A helical minibinder against a CheW-like domain

A tryptophan, the only aromatic residue at the site, sits on a strand of the target, a CheW-like domain-containing protein from Polyangiaceae. The site also takes in neighbouring strands, a glutamate and a loop rich in proline and leucine. The structures and binding changes described here were all computed, and none was measured.

Target sequence: MRALVVRVRSWVCALPLAAVAETMRALDVRSLPGAPPFVRGLAVIRGAHVPVIDLAALLGVADGQRGARLVSVRVGERPLALEVDEVLGIKSLDPATLERTPPLVSQALPACVDSLGTLDGQSLALLETALLVPEAVWYFLRGAA

Starting binder: NIYRRFLKIFKKVFKNLRFMTKEELEKEIAKIRKIVDEDGTEQDKKDFIGFMAFLRRFHKRKQ

The starting binder, the initial reference, used helices 1 and 3. Its Phe6, Phe10, Phe14, Phe51, Phe54 and Phe58 lay across a patch including target Leu104, Val105 and Leu116, while its Arg57 and Arg61 formed salt bridges with target Glu99. All mutations were in the binder.

The model suggested that Tyr3Arg with Phe10Asn, both in helix 1, left affinity lower than before. Tyr3 had rested on target Leu104, and Phe10 on target Val105, Leu109 and Leu116. The variant could not be placed reliably. Polar side chains probably suited this greasy surface poorly, though neither mutation was tested alone.

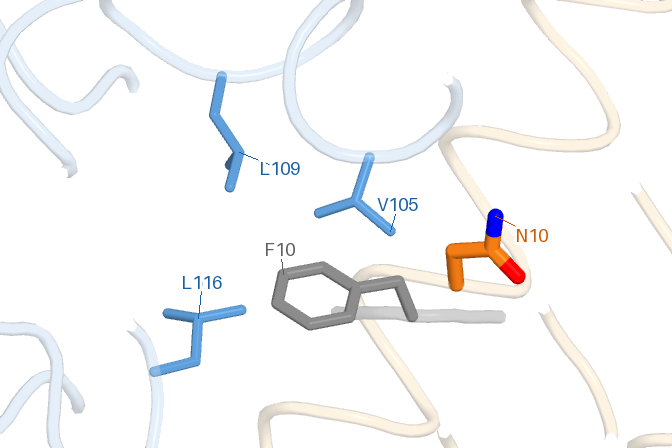
Phe10Asn overlaid on the reference pose by target Val105, Leu109 and Leu116, with the old side chain gray, the new one orange and target residues blue. These views use one predicted model apiece and draw its polar contacts as dashes; the text goes by what most predictions agree on, which may be fewer bonds.

My reading of the prediction was that Phe6Tyr with Phe54Lys weakened binding. Phe6 in helix 1 had touched target Leu104, while Phe54 in helix 3 had lain against target Glu99, Pro102, Val105 and Leu116. No dependable pose emerged. I suspected the cost of burying a lysine among mostly nonpolar groups, but the added hydroxyl may have contributed.

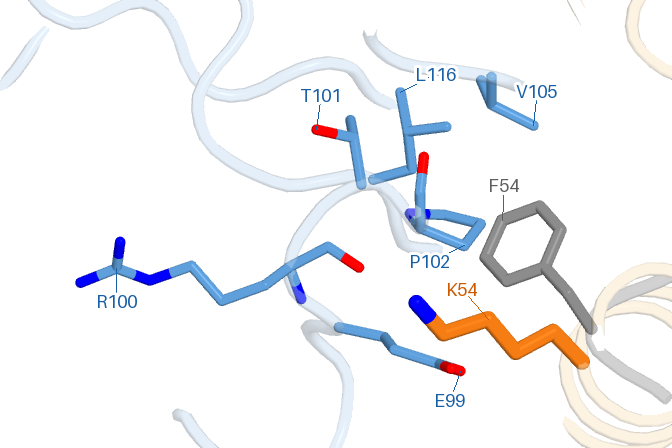
Phe54Lys overlaid on the reference pose, with target Glu99, Pro102, Val105 and Leu116.

As far as predicted binding went, Phe10Leu with Phe58Asn was detrimental. Phe58 in helix 3 had covered target Leu116, Gly117 and Ser123, and the variant's position was uncertain. Leucine kept position 10 hydrophobic, but removing two rings around target Leu116 may have left too little to hold the helices there.

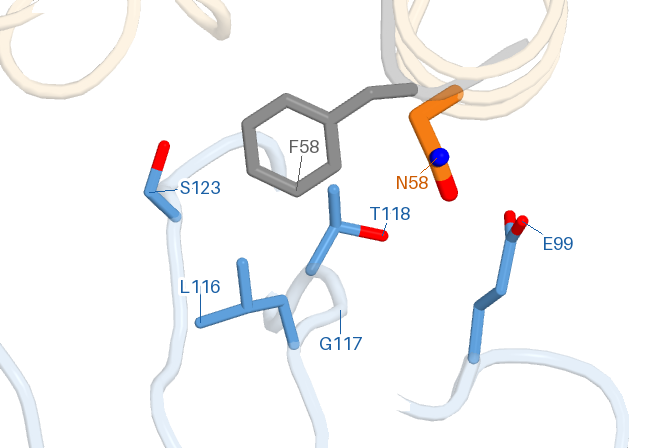
Phe58Asn overlaid on the reference pose, with target Leu116, Gly117 and Ser123.

Lys62Ser, at the end of helix 3, left modelled affinity far higher than before, and this variant became the reference. Both side chains only grazed target Thr118 and Gly121, so the local contacts did not explain the gain. Helix 1 contacts did shift: binder Phe6 gained target Val105 and Ala108, binder Leu7 took over target Leu109 from Phe10, and binder Leu17 and Arg18 lost contacts with target Ser123 and Asp120.

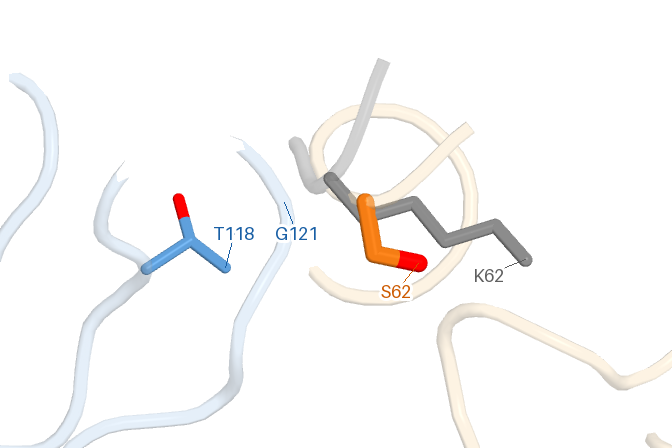
Lys62Ser beside target Thr118 and Gly121.

I took the prediction to mean that Phe14Tyr with Arg61Val greatly weakened binding. Phe14 in helix 1 had nestled among target Trp11, Leu116, Ser123 and Leu124, and Arg61 in helix 3 had paired with target Glu99. There was no trustworthy pose to inspect. Valine could not supply that salt bridge, and the tyrosine hydroxyl may have been awkward to bury.

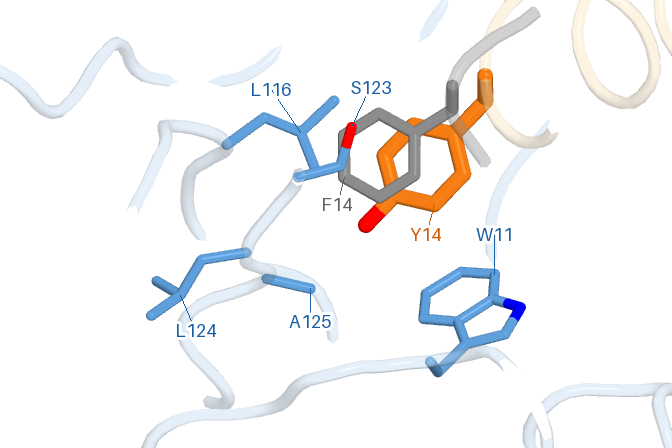
Phe14Tyr with target Trp11, Leu116, Ser123 and Leu124.

For computed binding, Lys11Glu with Arg57Phe was strongly detrimental. In helix 1, Glu11 stayed against target Trp11 and traded a hydrogen bond to the target's Gly60 backbone for bonds to its Ser10 and Trp11. In helix 3, Phe57 scarcely reached target Glu99, and binder Arg61 let go of it too. Losing these salt bridges seemed the likelier cause.

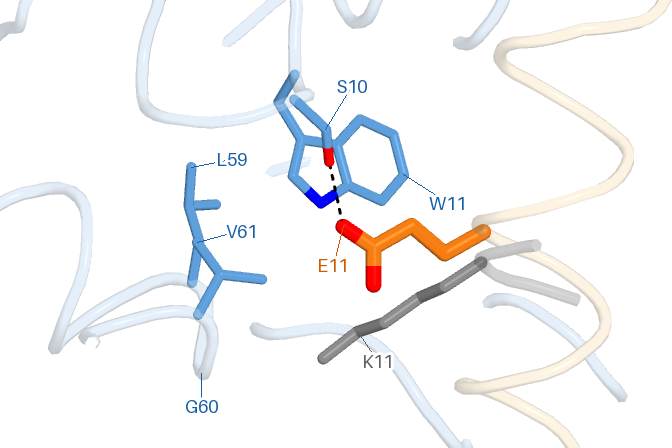
Lys11Glu with target Ser10, Trp11 and Gly60.

The model suggested that Arg61Phe alone left affinity far lower than before. The salt bridge to target Glu99 disappeared, and the ring merely brushed target Thr118. This isolated the value of Arg61, most plausibly its charge pairing, and offered a reason for the earlier result with valine.

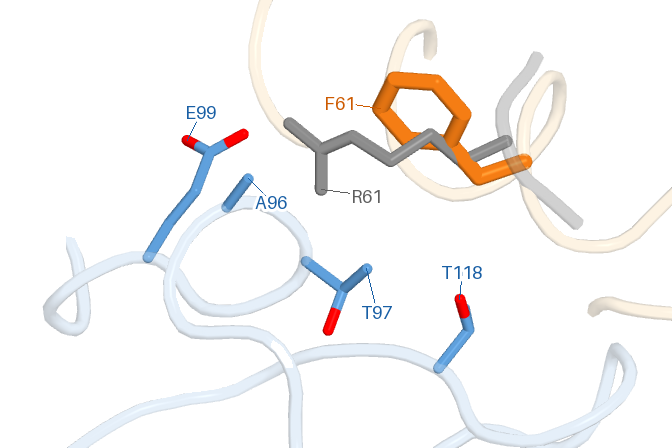
Arg61Phe with target Thr97, Glu99 and Thr118.

My expectation from the model was that Lys11Leu with Lys15Trp, both in helix 1, greatly strengthened binding, and the pair was carried forward. Leu11 remained against target Trp11. Where Lys15 had touched only target Ser10, Trp15 spread over target Trp11, Val12, Ser123, Leu124 and Ala125. The broad indole probably buried strand surface that a thin, charged lysine had left exposed.

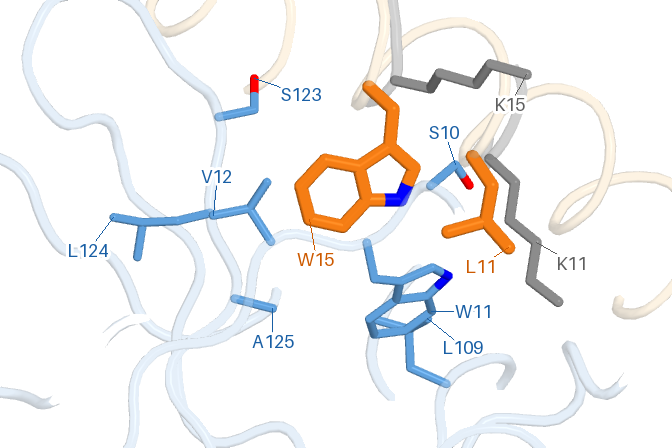
Lys15Trp and Lys11Leu with target Ser10, Trp11, Val12, Ser123, Leu124 and Ala125.

In terms of predicted binding, Leu7Gln in helix 1 was about neutral, so the reference stood. Leu7 had contacted target Ala108 and Leu109. Glutamine kept Ala108 and hydrogen-bonded to its backbone, while binder Leu11 picked up target Leu109, perhaps making up for the lost packing.

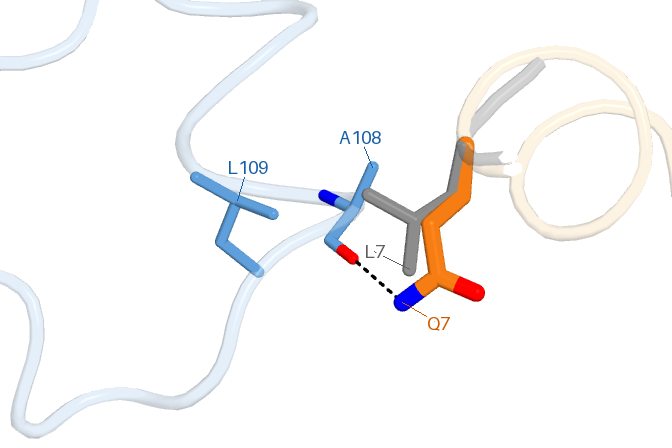
Leu7Gln beside target Ala108 and Leu109.

Phe14Gln with Phe48Leu left computed affinity far below that of the reference. Gln14 kept the backbone hydrogen bond to target Ser123 and met target Trp11, but gave up target Leu116 and Leu124. Its neighbour Trp15 lost target Trp11, Val12 and Ser123. Leu48 in helix 3 made closer contact with target Leu104, so I leaned toward the disturbance around Trp15 as the explanation.

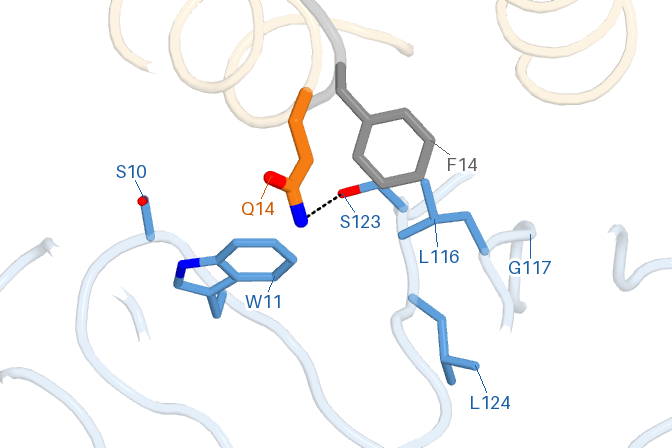
Phe14Gln with target Trp11, Leu116, Ser123 and Leu124.

My guess from the prediction was that Phe14Thr with Arg18His, both in helix 1, left binding about unchanged, and neither was kept. Thr14 lost the ring's packing but retained the backbone bond to target Ser123. His18 touched target Gly121, whereas arginine had hydrogen-bonded to target Gln122. Binder Trp15 held most of its contacts, which may be why the ring was dispensable here.

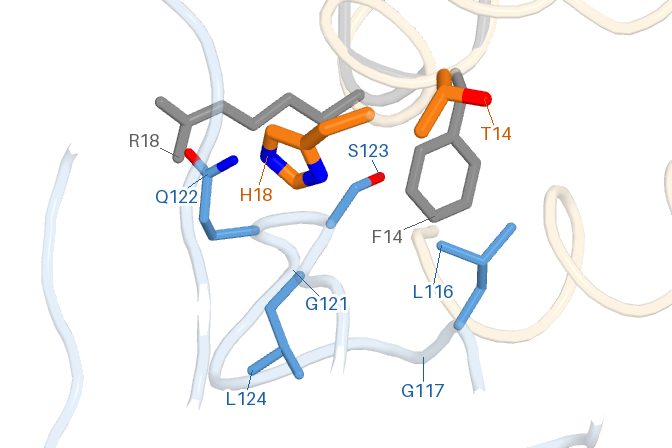
Phe14Thr and Arg18His with target Leu116, Gly121, Gln122 and Ser123.

As far as modelled binding went, Asp44Leu with Ser62Thr, both in helix 3, was roughly neutral, and the reference stayed. Leu44 met target Leu104 as aspartate had, and Thr62 settled against target Gly121. Gains elsewhere on that helix, including a hydrogen bond from Arg61 to the target's Thr97 backbone, may have been offset by binder Phe6 leaving target Val105 and Ala108.

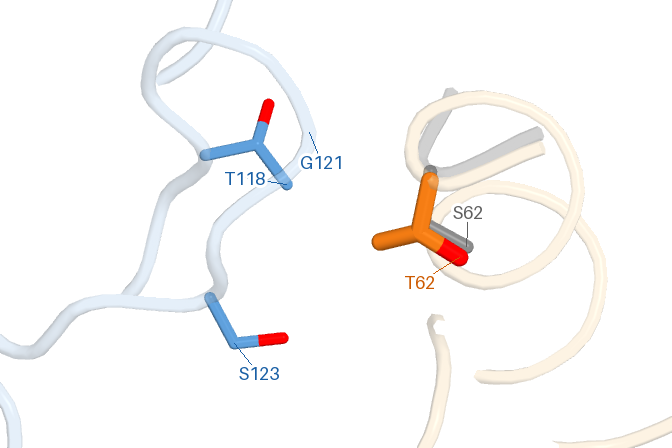
Ser62Thr with target Thr118, Gly121 and Ser123.

The model indicated that Phe14His with Asp44Trp left affinity much lower. His14 kept target Leu116 and Ser123 but lost Leu124, while Trp44 stayed on target Leu104 and hydrogen-bonded to target Gln107. Binder Trp15 and Phe58 lost target Ala125 and Thr118, respectively. These modest changes did not explain so large a drop, since threonine at position 14 had shed more packing without a comparable cost.

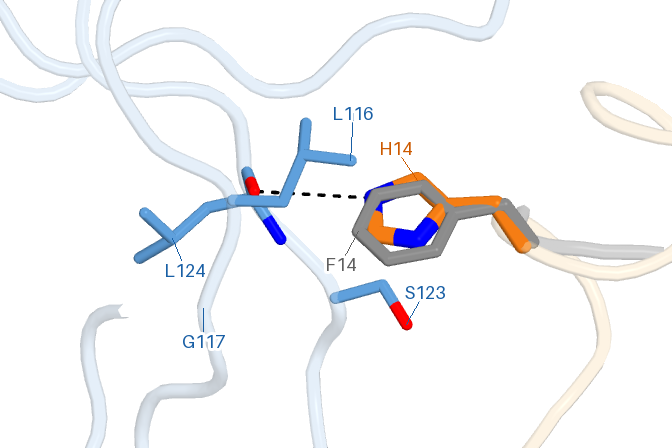
Phe14His with target Leu116, Ser123 and Leu124.

I read the calculation as saying that Trp15Gln weakened binding. Glutamine touched and hydrogen-bonded to target Ser10, abandoning the strand surface the indole had covered, and binder Phe14 lost target Leu124. With binder Leu11 still present, this showed that the tryptophan itself contributed, probably by burying more surface than a small amide could.

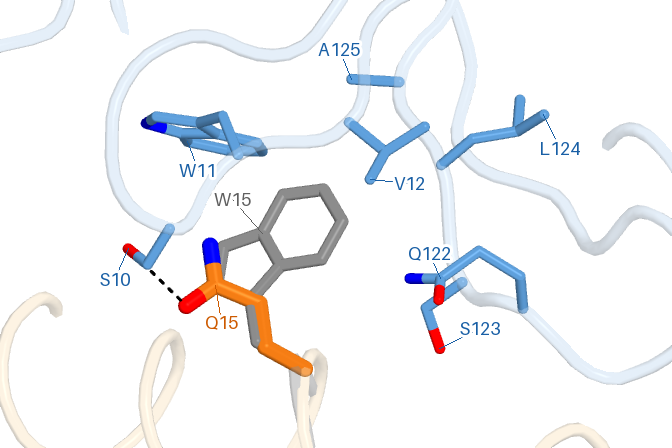
Trp15Gln with target Ser10, Trp11, Val12, Ser123, Leu124 and Ala125.

For predicted binding, Phe51Leu with Phe58Met, both in helix 3, was beneficial, and the variant became the reference. Leu51 kept target Leu104 and Val105 and added Pro102. Met58 kept target Glu99 and Gly117 but released Leu116 and Thr118. Binder Phe10 also reached target Pro102, and binder Arg61 bonded to the target's Thr97 backbone, although binder Phe6 lost some packing. The slimmer side chains may have let the helix seat better, but neither could be credited alone.

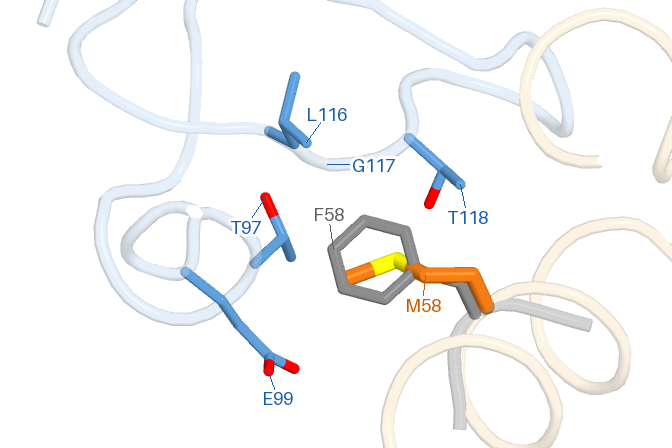
Phe58Met with target Glu99, Leu116, Gly117 and Thr118.

The model suggested that Arg4Met with Phe6Val, early in helix 1, left affinity about where it was, and the pair was not kept. Met4 rested on target Ala108, which arginine had hardly reached, and Val6 preserved the contact with target Leu104. Binder Tyr3 and Leu7 gained target Leu104 and Val105, respectively, but the extra packing apparently added little.

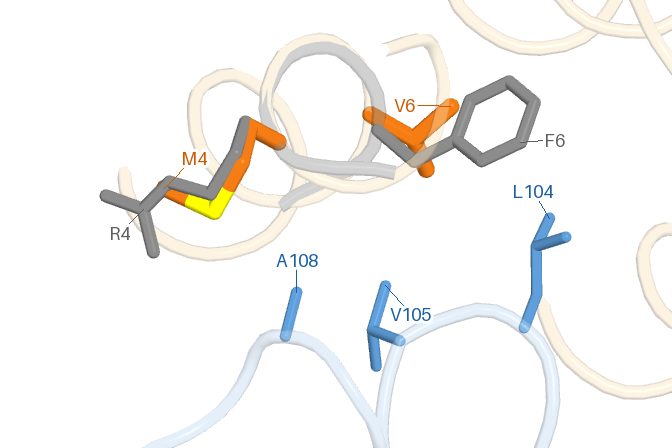
Phe6Val and Arg4Met with target Leu104, Val105 and Ala108.

The best design overall carried Lys11Leu, Lys15Trp, Phe51Leu, Phe58Met and Lys62Ser. It was predicted to bind far better than the start, with a confidently modelled interface.

Final binder: NIYRRFLKIFLKVFWNLRFMTKEELEKEIAKIRKIVDEDGTEQDKKDFIGLMAFLRRMHKRSQ

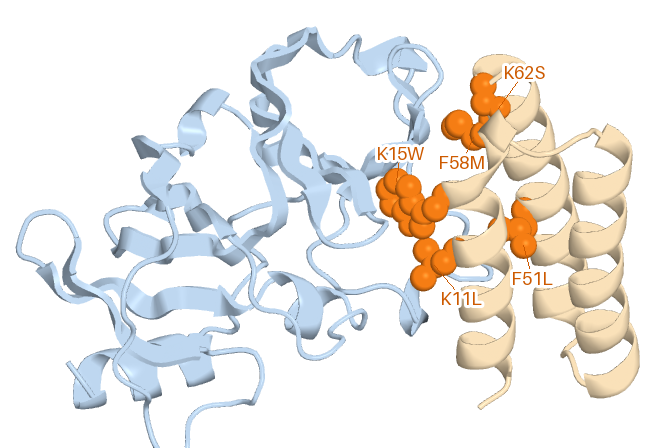
The final complex, with the target pale blue, the binder pale orange and side chains that differ from the start as orange spheres.

The predictions favored a hydrophobic binder face supported by charge pairing. On helix 1, that meant tryptophan at position 15 across the target strands, with leucine at 11 against target Trp11. Phenylalanine suited position 14, and threonine was tolerated alongside Arg18His. Variants with tyrosine, glutamine or histidine there fared badly, though each carried a second mutation.

Around target Pro102, Leu104, Val105 and Leu116, the models preferred nonpolar side chains: phenylalanine at binder positions 10 and 54, with leucine at 51 and methionine at 58 as a pair. They also favored binder arginines at 57 and 61 against target Glu99, with the cleaner evidence for 61, and a small polar residue over lysine at 62. Binder positions 4, 6 and 7 seemed more forgiving. The changes to avoid, by these predictions, were breaking the salt bridges to target Glu99, putting polar groups at binder positions 10, 54 or 58, and trading the broad packing of binder Trp15 for a hydrogen bond.